Q: The target is the DUF4890 domain-containing protein from Cyclobacteriaceae.

Target sequence: MKKLLLIAMLFSIGFAAMAQKGGQRGSATPEERAERVTNKMAEELSLSEDQKKKVYQINLDHAKKRQAEMEARRAAMEADMKAQNQEIEALLSEEQKAKWAEMKAEGKMRMEEEGRGRRGGPRRGHRSGGSTN

Starting minibinder: SANELSLDFLQEAFDMLDDLEYNAESPDAEEAFETFKRILENGLETQLINEDMYEFFIDRVDPLAQ

A: All structures and effects described here come from a structure prediction model, and real binding may differ.

Q: The first round makes E45I and T46F in the binder's second helix. What happens?

A: Computed binding goes up, and both edits enter the parent sequence. T46 rests against the target's G107, while F46 also reaches M103, E106 and R110. Glycine has no side chain, which plausibly leaves room for a ring. I45 only grazes the target, though neither edit is tested alone.

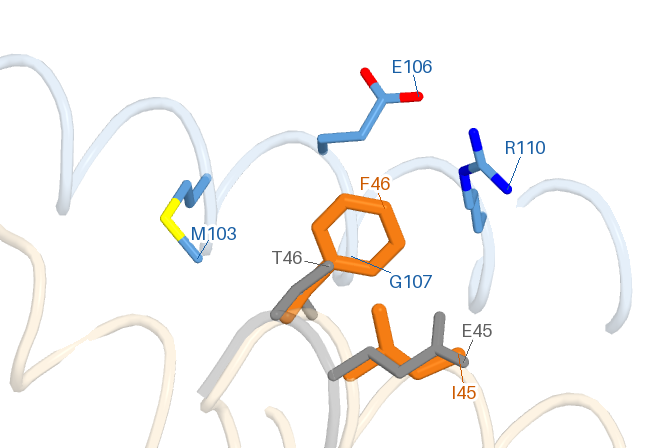
T46F and E45I near the target's M103, E106, G107 and R110, with old side chains gray, new ones orange and target residues blue. The close-ups each come from a single predicted structure, whose polar contacts are dashed; the description keeps to bonds found in a majority of the models.

Q: What about A2Y and D18L, in the first helix?

A: Computed binding goes down, so the parent sequence stays. Y2 trades alanine's contacts with the target's A101 and K104 for N85 and E89. Leucine cannot keep D18's hydrogen bond to the target's S27 or its salt bridges to R33 and R66. The binder also moves, and either edit could be responsible.

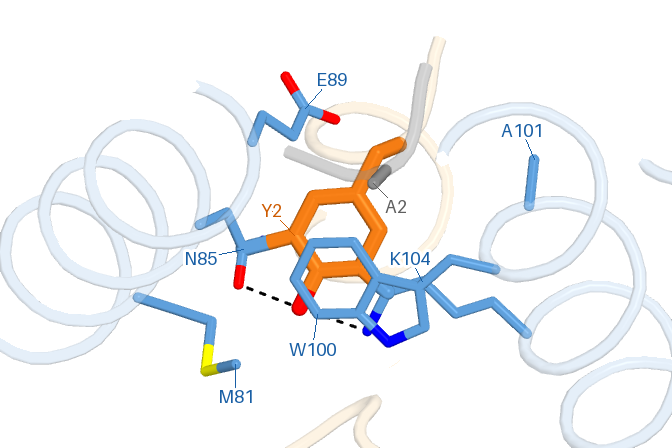
A2Y with the target's N85, E89, A101 and K104.

Q: Next come D18P, A32S, N42D and F46T.

A: Computed binding drops sharply, and all are discarded. P18 has no stable contact, and proline can distort a helix. T46 gives up the target's E106 and R110. D42 still meets the target's R110, while position 32 stays off the interface, so the changes at 18 and 46 are the likelier causes.

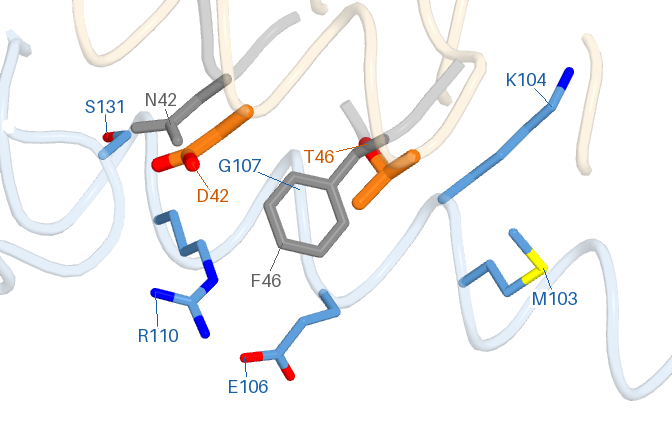
F46T and N42D with the target's M103, E106, G107 and R110.

Q: How do N3L, Q11D, S26E and P63A fare?

A: They raise computed binding and join the parent sequence. L3 gives up a hydrogen bond to the target's N85 but lies against M81, K82 and N85. D11 and the loop residue E26 form new salt bridges to the target's R74 and R36, although D11 also nears the acidic E78. A63 makes no lasting contact. The binder resettles, and the gain belongs to the group.

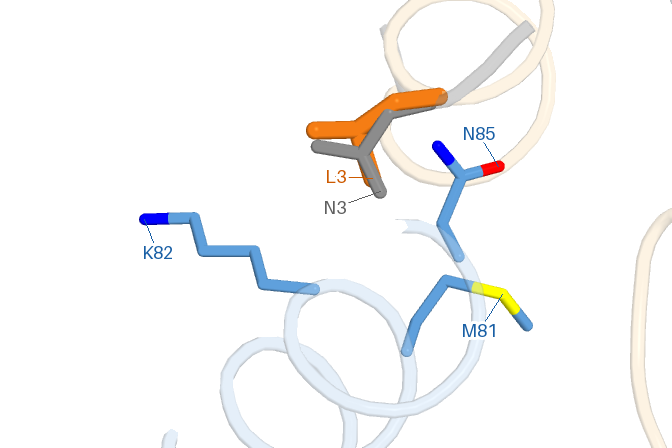
N3L with the target's M81, K82 and N85.

Q: And S1Y with F14Y?

A: There is a large fall in computed binding, and neither is kept. Y1 finds no stable partner. The binder's F14 sits among the target's M70, R73, R74 and M77; Y14 loses R73, and the binder shifts. A hydroxyl may be unwelcome in this methionine-rich patch.

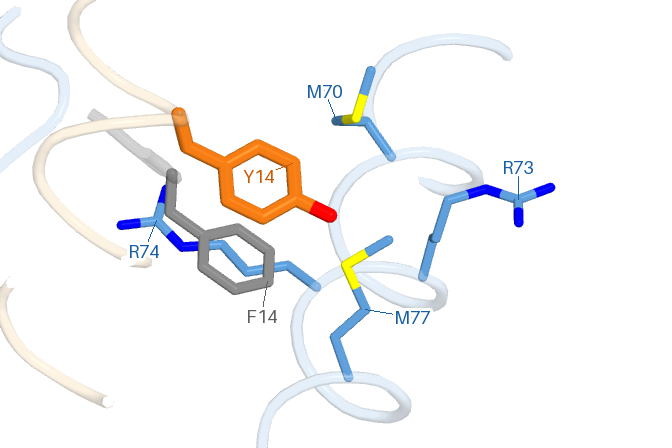
F14Y with the target's M70, R73, R74 and M77.

Q: What do A13R and E31L do?

A: Computed binding goes far down, and the parent sequence stands. The original residues only brush the target, A13 at M111 and E31 at R118. The variant cannot be placed reliably, so its contacts offer no explanation. Crowding by the long arginine is only a guess.

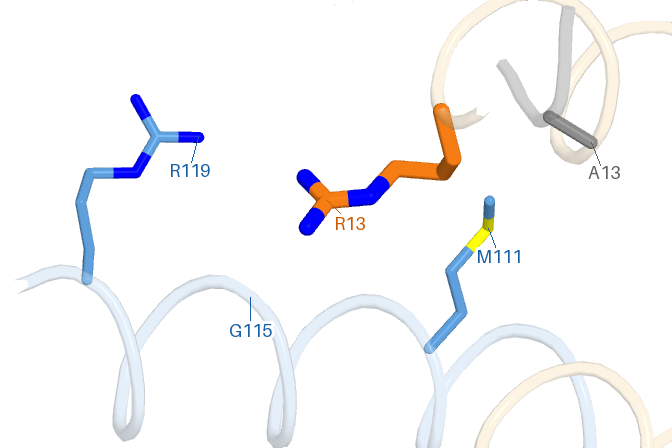
A13R, laid onto the earlier design's pose, with the target's M111, G115 and R119.

Q: Suppose the edits are D18F and F46Q.

A: The pair sends computed binding steeply down and is dropped. F18 leans on the target's R25 and R33 but lacks aspartate's hydrogen bonds and salt bridge. Q46 retains only the target's G107, suggesting that a flexible polar chain covers this surface less well than a ring.

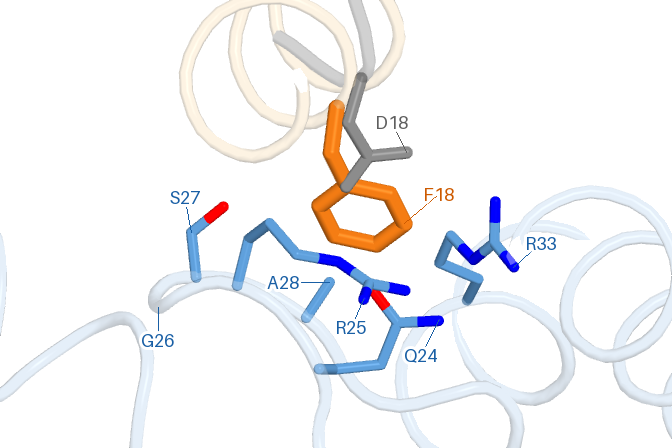
D18F with the target's R25, S27 and R33.

Q: What about F46H, together with F56W in the third helix?

A: Computed binding rises, making this the parent sequence. H46 keeps the target's M103, E106 and G107 but releases R110, and the binder's N42 gains a hydrogen bond to the G107 backbone. W56 meets the same target residues as F56: M70, R73 and M77. Histidine may supply a ring better suited to partly charged surroundings, though this round cannot separate the edits.

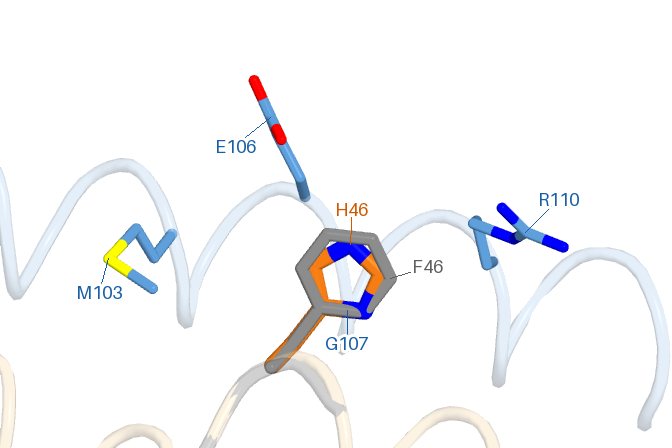
F46H with the target's M103, E106, G107 and R110.

Q: Back in the second helix, how do R38H and N42W turn out?

A: They lower computed binding and are left out. H38 loses arginine's salt bridge to the target's E114. W42 touches the target's R110 and M111 but forfeits the hydrogen bond to G107. The added bulk apparently fails to repay those polar losses.

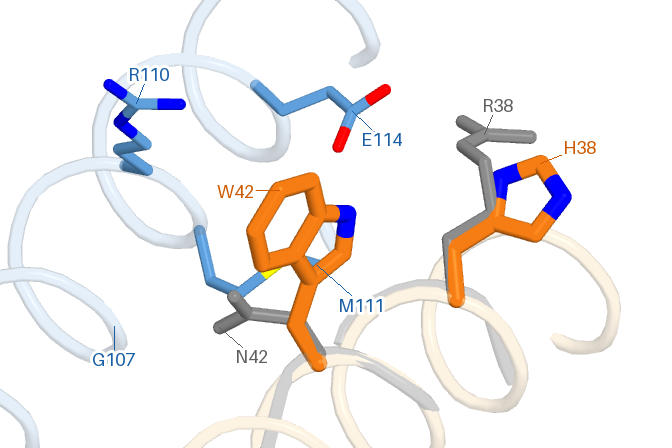
N42W and R38H with the target's G107, R110, M111 and E114.

Q: And L10I with E25F?

A: Computed binding holds about level, and the parent sequence is retained. I10 adds the target's M81 to leucine's contact with M77. In the binder's loop, F25 still lies along the target's K40 but loses the salt bridge. The effects may be small, or may cancel.

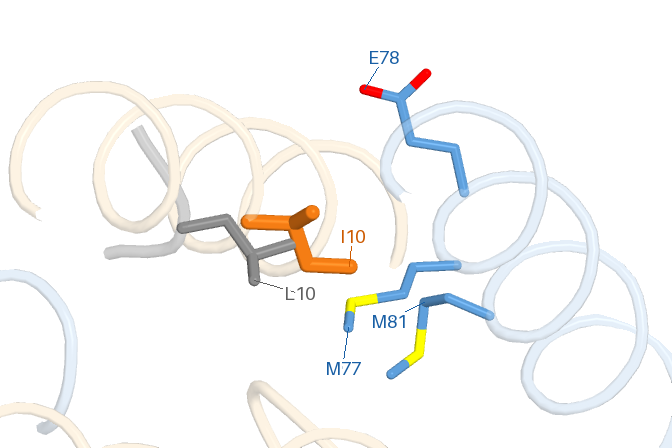
L10I with the target's M77, E78 and M81.

Q: What follows from Q47L and F57V?

A: A large drop in computed binding, so both are rejected. L47, in a loop, keeps the target's M103 but cannot make glutamine's hydrogen bond to W100. The smaller V57 scarcely reaches the target's M77, which F57 contacts. The binder's N50 also loses its hydrogen bond to the target's Q84. Any of these losses could matter.

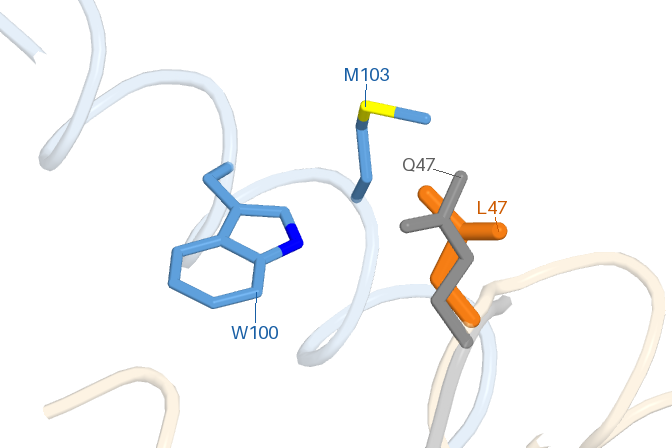
Q47L with the target's W100 and M103.

Q: L10I returns, now with D18S. What changes?

A: Computed binding is essentially unchanged, as is the parent sequence. I10 moves from the target's M77 to M81. S18 loses the salt bridges and the link to the target's S27, yet hydrogen-bonds to R33. Leucine, proline and phenylalanine here all accompanied declines, so a small polar side chain may matter more than charge.

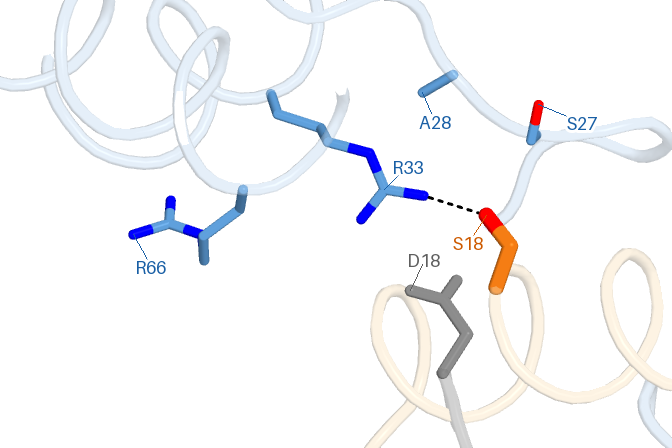
D18S with the target's S27, R33 and R66.

Q: And L10I with W56F?

A: Again computed binding barely moves, and neither is adopted. I10 touches the target's M77 and M81, while F56 keeps tryptophan's partners, M70, R73 and M77. Either ring seems adequate, which hints that the earlier gain owed more to H46.

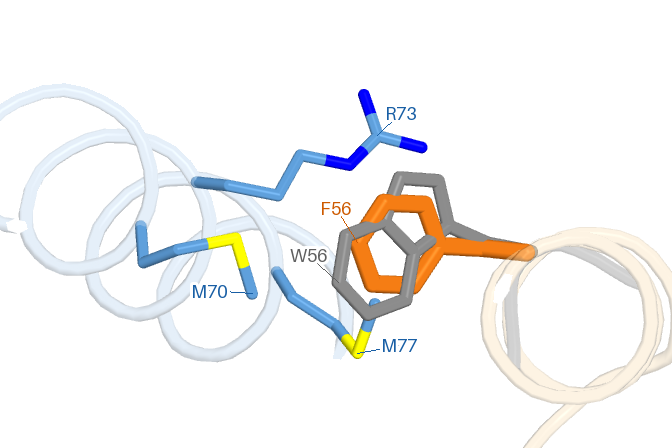
W56F with the target's M70, R73 and M77.

Q: How about A2L, L5F, L10R and D15E, all in the first helix?

A: Computed binding declines, and the set is discarded. L2 adds the target's E89, and F5 keeps leucine's partners, K104, A105 and K108. R10 bridges to the target's E78 but puts positive charge beside R74, while E15 loses aspartate's salt bridge to R74. Disturbing the charges around that arginine may outweigh the new contacts.

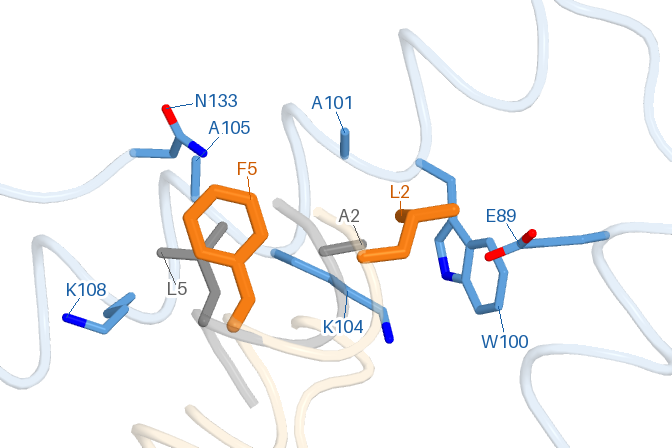
A2L and L5F with the target's E89, W100, A101, K104, A105 and K108.

Q: What do L7I and E21Q bring?

A: No clear change in computed binding, so the parent sequence continues. I7 meets the target's E78 and M81 just as leucine does. Q21 loses the salt bridge to the target's R66, which therefore looks dispensable here.

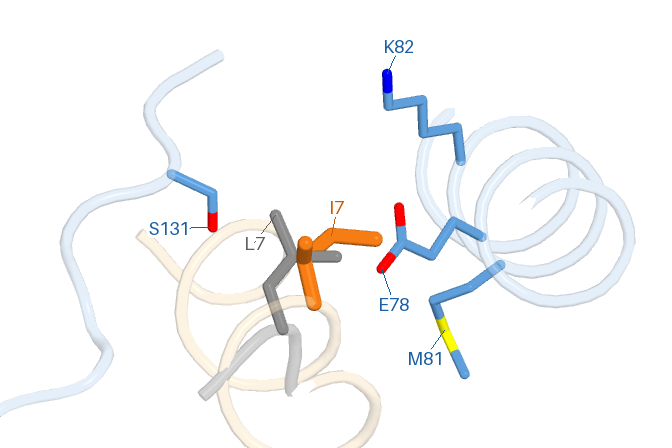
L7I with the target's E78, M81 and K82.

Q: Now take L17P, D19Y, H46S and N50H.

A: Computed binding plunges, and none is carried forward. P17 loses the target's M70 and probably bends the first helix. S46 lacks the ring and only skims the target's K104 and G107. H50 keeps a hydrogen bond to the target's Q84 but not D80, and Y19 picks up the target's M9. The binder changes position, so blame is hard to assign.

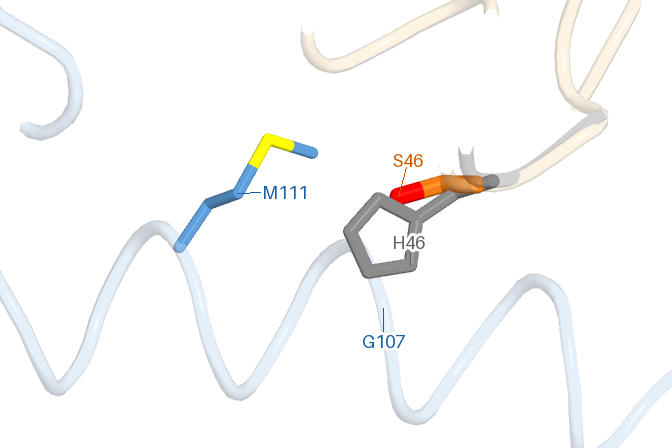
H46S, with the old binder laid onto the new pose, near the target's G107 and M111.

Q: What is the result of L3V and F14L?

A: Computed binding goes down, leaving the parent sequence in place. V3 no longer reaches the target's M81. L14 retains the target's R74 but loses M70, R73 and M77. Both smaller side chains cover less methionine surface, a plausible cause.

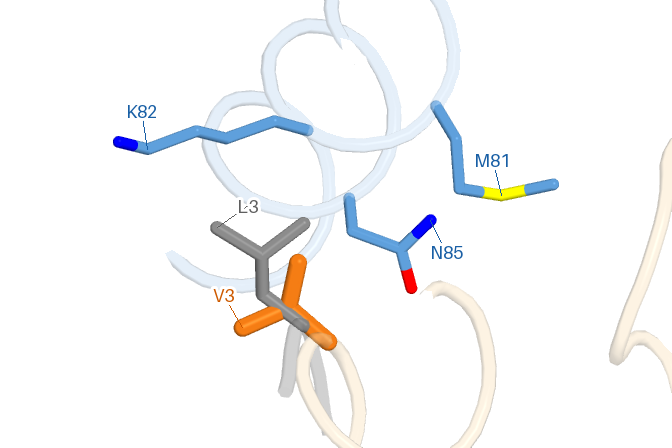
L3V with the target's M81, K82 and N85.

Q: And D19W with R60W?

A: This pair reduces computed binding and is not kept. W19 exchanges faint contacts with the target's G26 and S27 for the target's L10. W60 removes a positive charge near the target's R66 and meets M70. Both look helpful, so the contacts do not explain the decline.

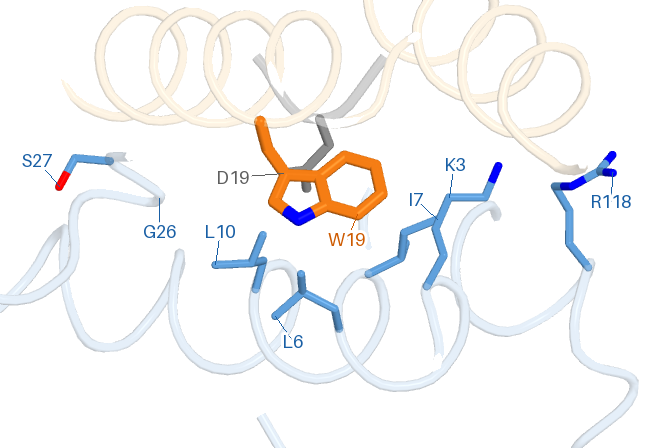
D19W with the target's L10, G26 and S27.

Q: Which design comes out best overall?

A: The parent sequence from round eight, with N3L, Q11D, S26E, E45I, T46H, F56W and P63A. Its computed binding is far above the starting design's, and its interface is confidently predicted.

Final sequence: SALELSLDFLDEAFDMLDDLEYNAEEPDAEEAFETFKRILENGLIHQLINEDMYEWFIDRVDALAQ

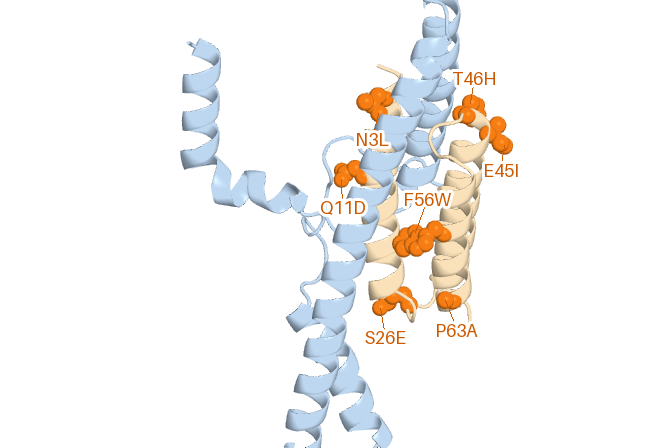
The final complex, with the target pale blue, the binder pale orange and side chains that differ from the start as orange spheres.

Q: What does this target want from a binder?

A: The predictions favor hydrophobic cover for the target's M70, M77 and M81, supplied by the binder's L3, F14, F57 and a ring at 56, with leucine or isoleucine at 7 and 10. They also favor a ring at binder position 46, histidine or phenylalanine, over the target's G107.

Around that core, the favored design pairs its D11 and D15 with the target's R74, its E26 with R36 and its R38 with E114. The binder's N42, Q47 and N50 provide hydrogen bonds, and position 18 suits aspartate or serine beside the target's R33.

Since the edits come in groups, the warnings are inferences: avoid prolines within the first helix, tyrosine or leucine at 14, smaller side chains at 46 or 57, and trading hydrogen bonds for hydrophobic bulk at 18, 42 or 47.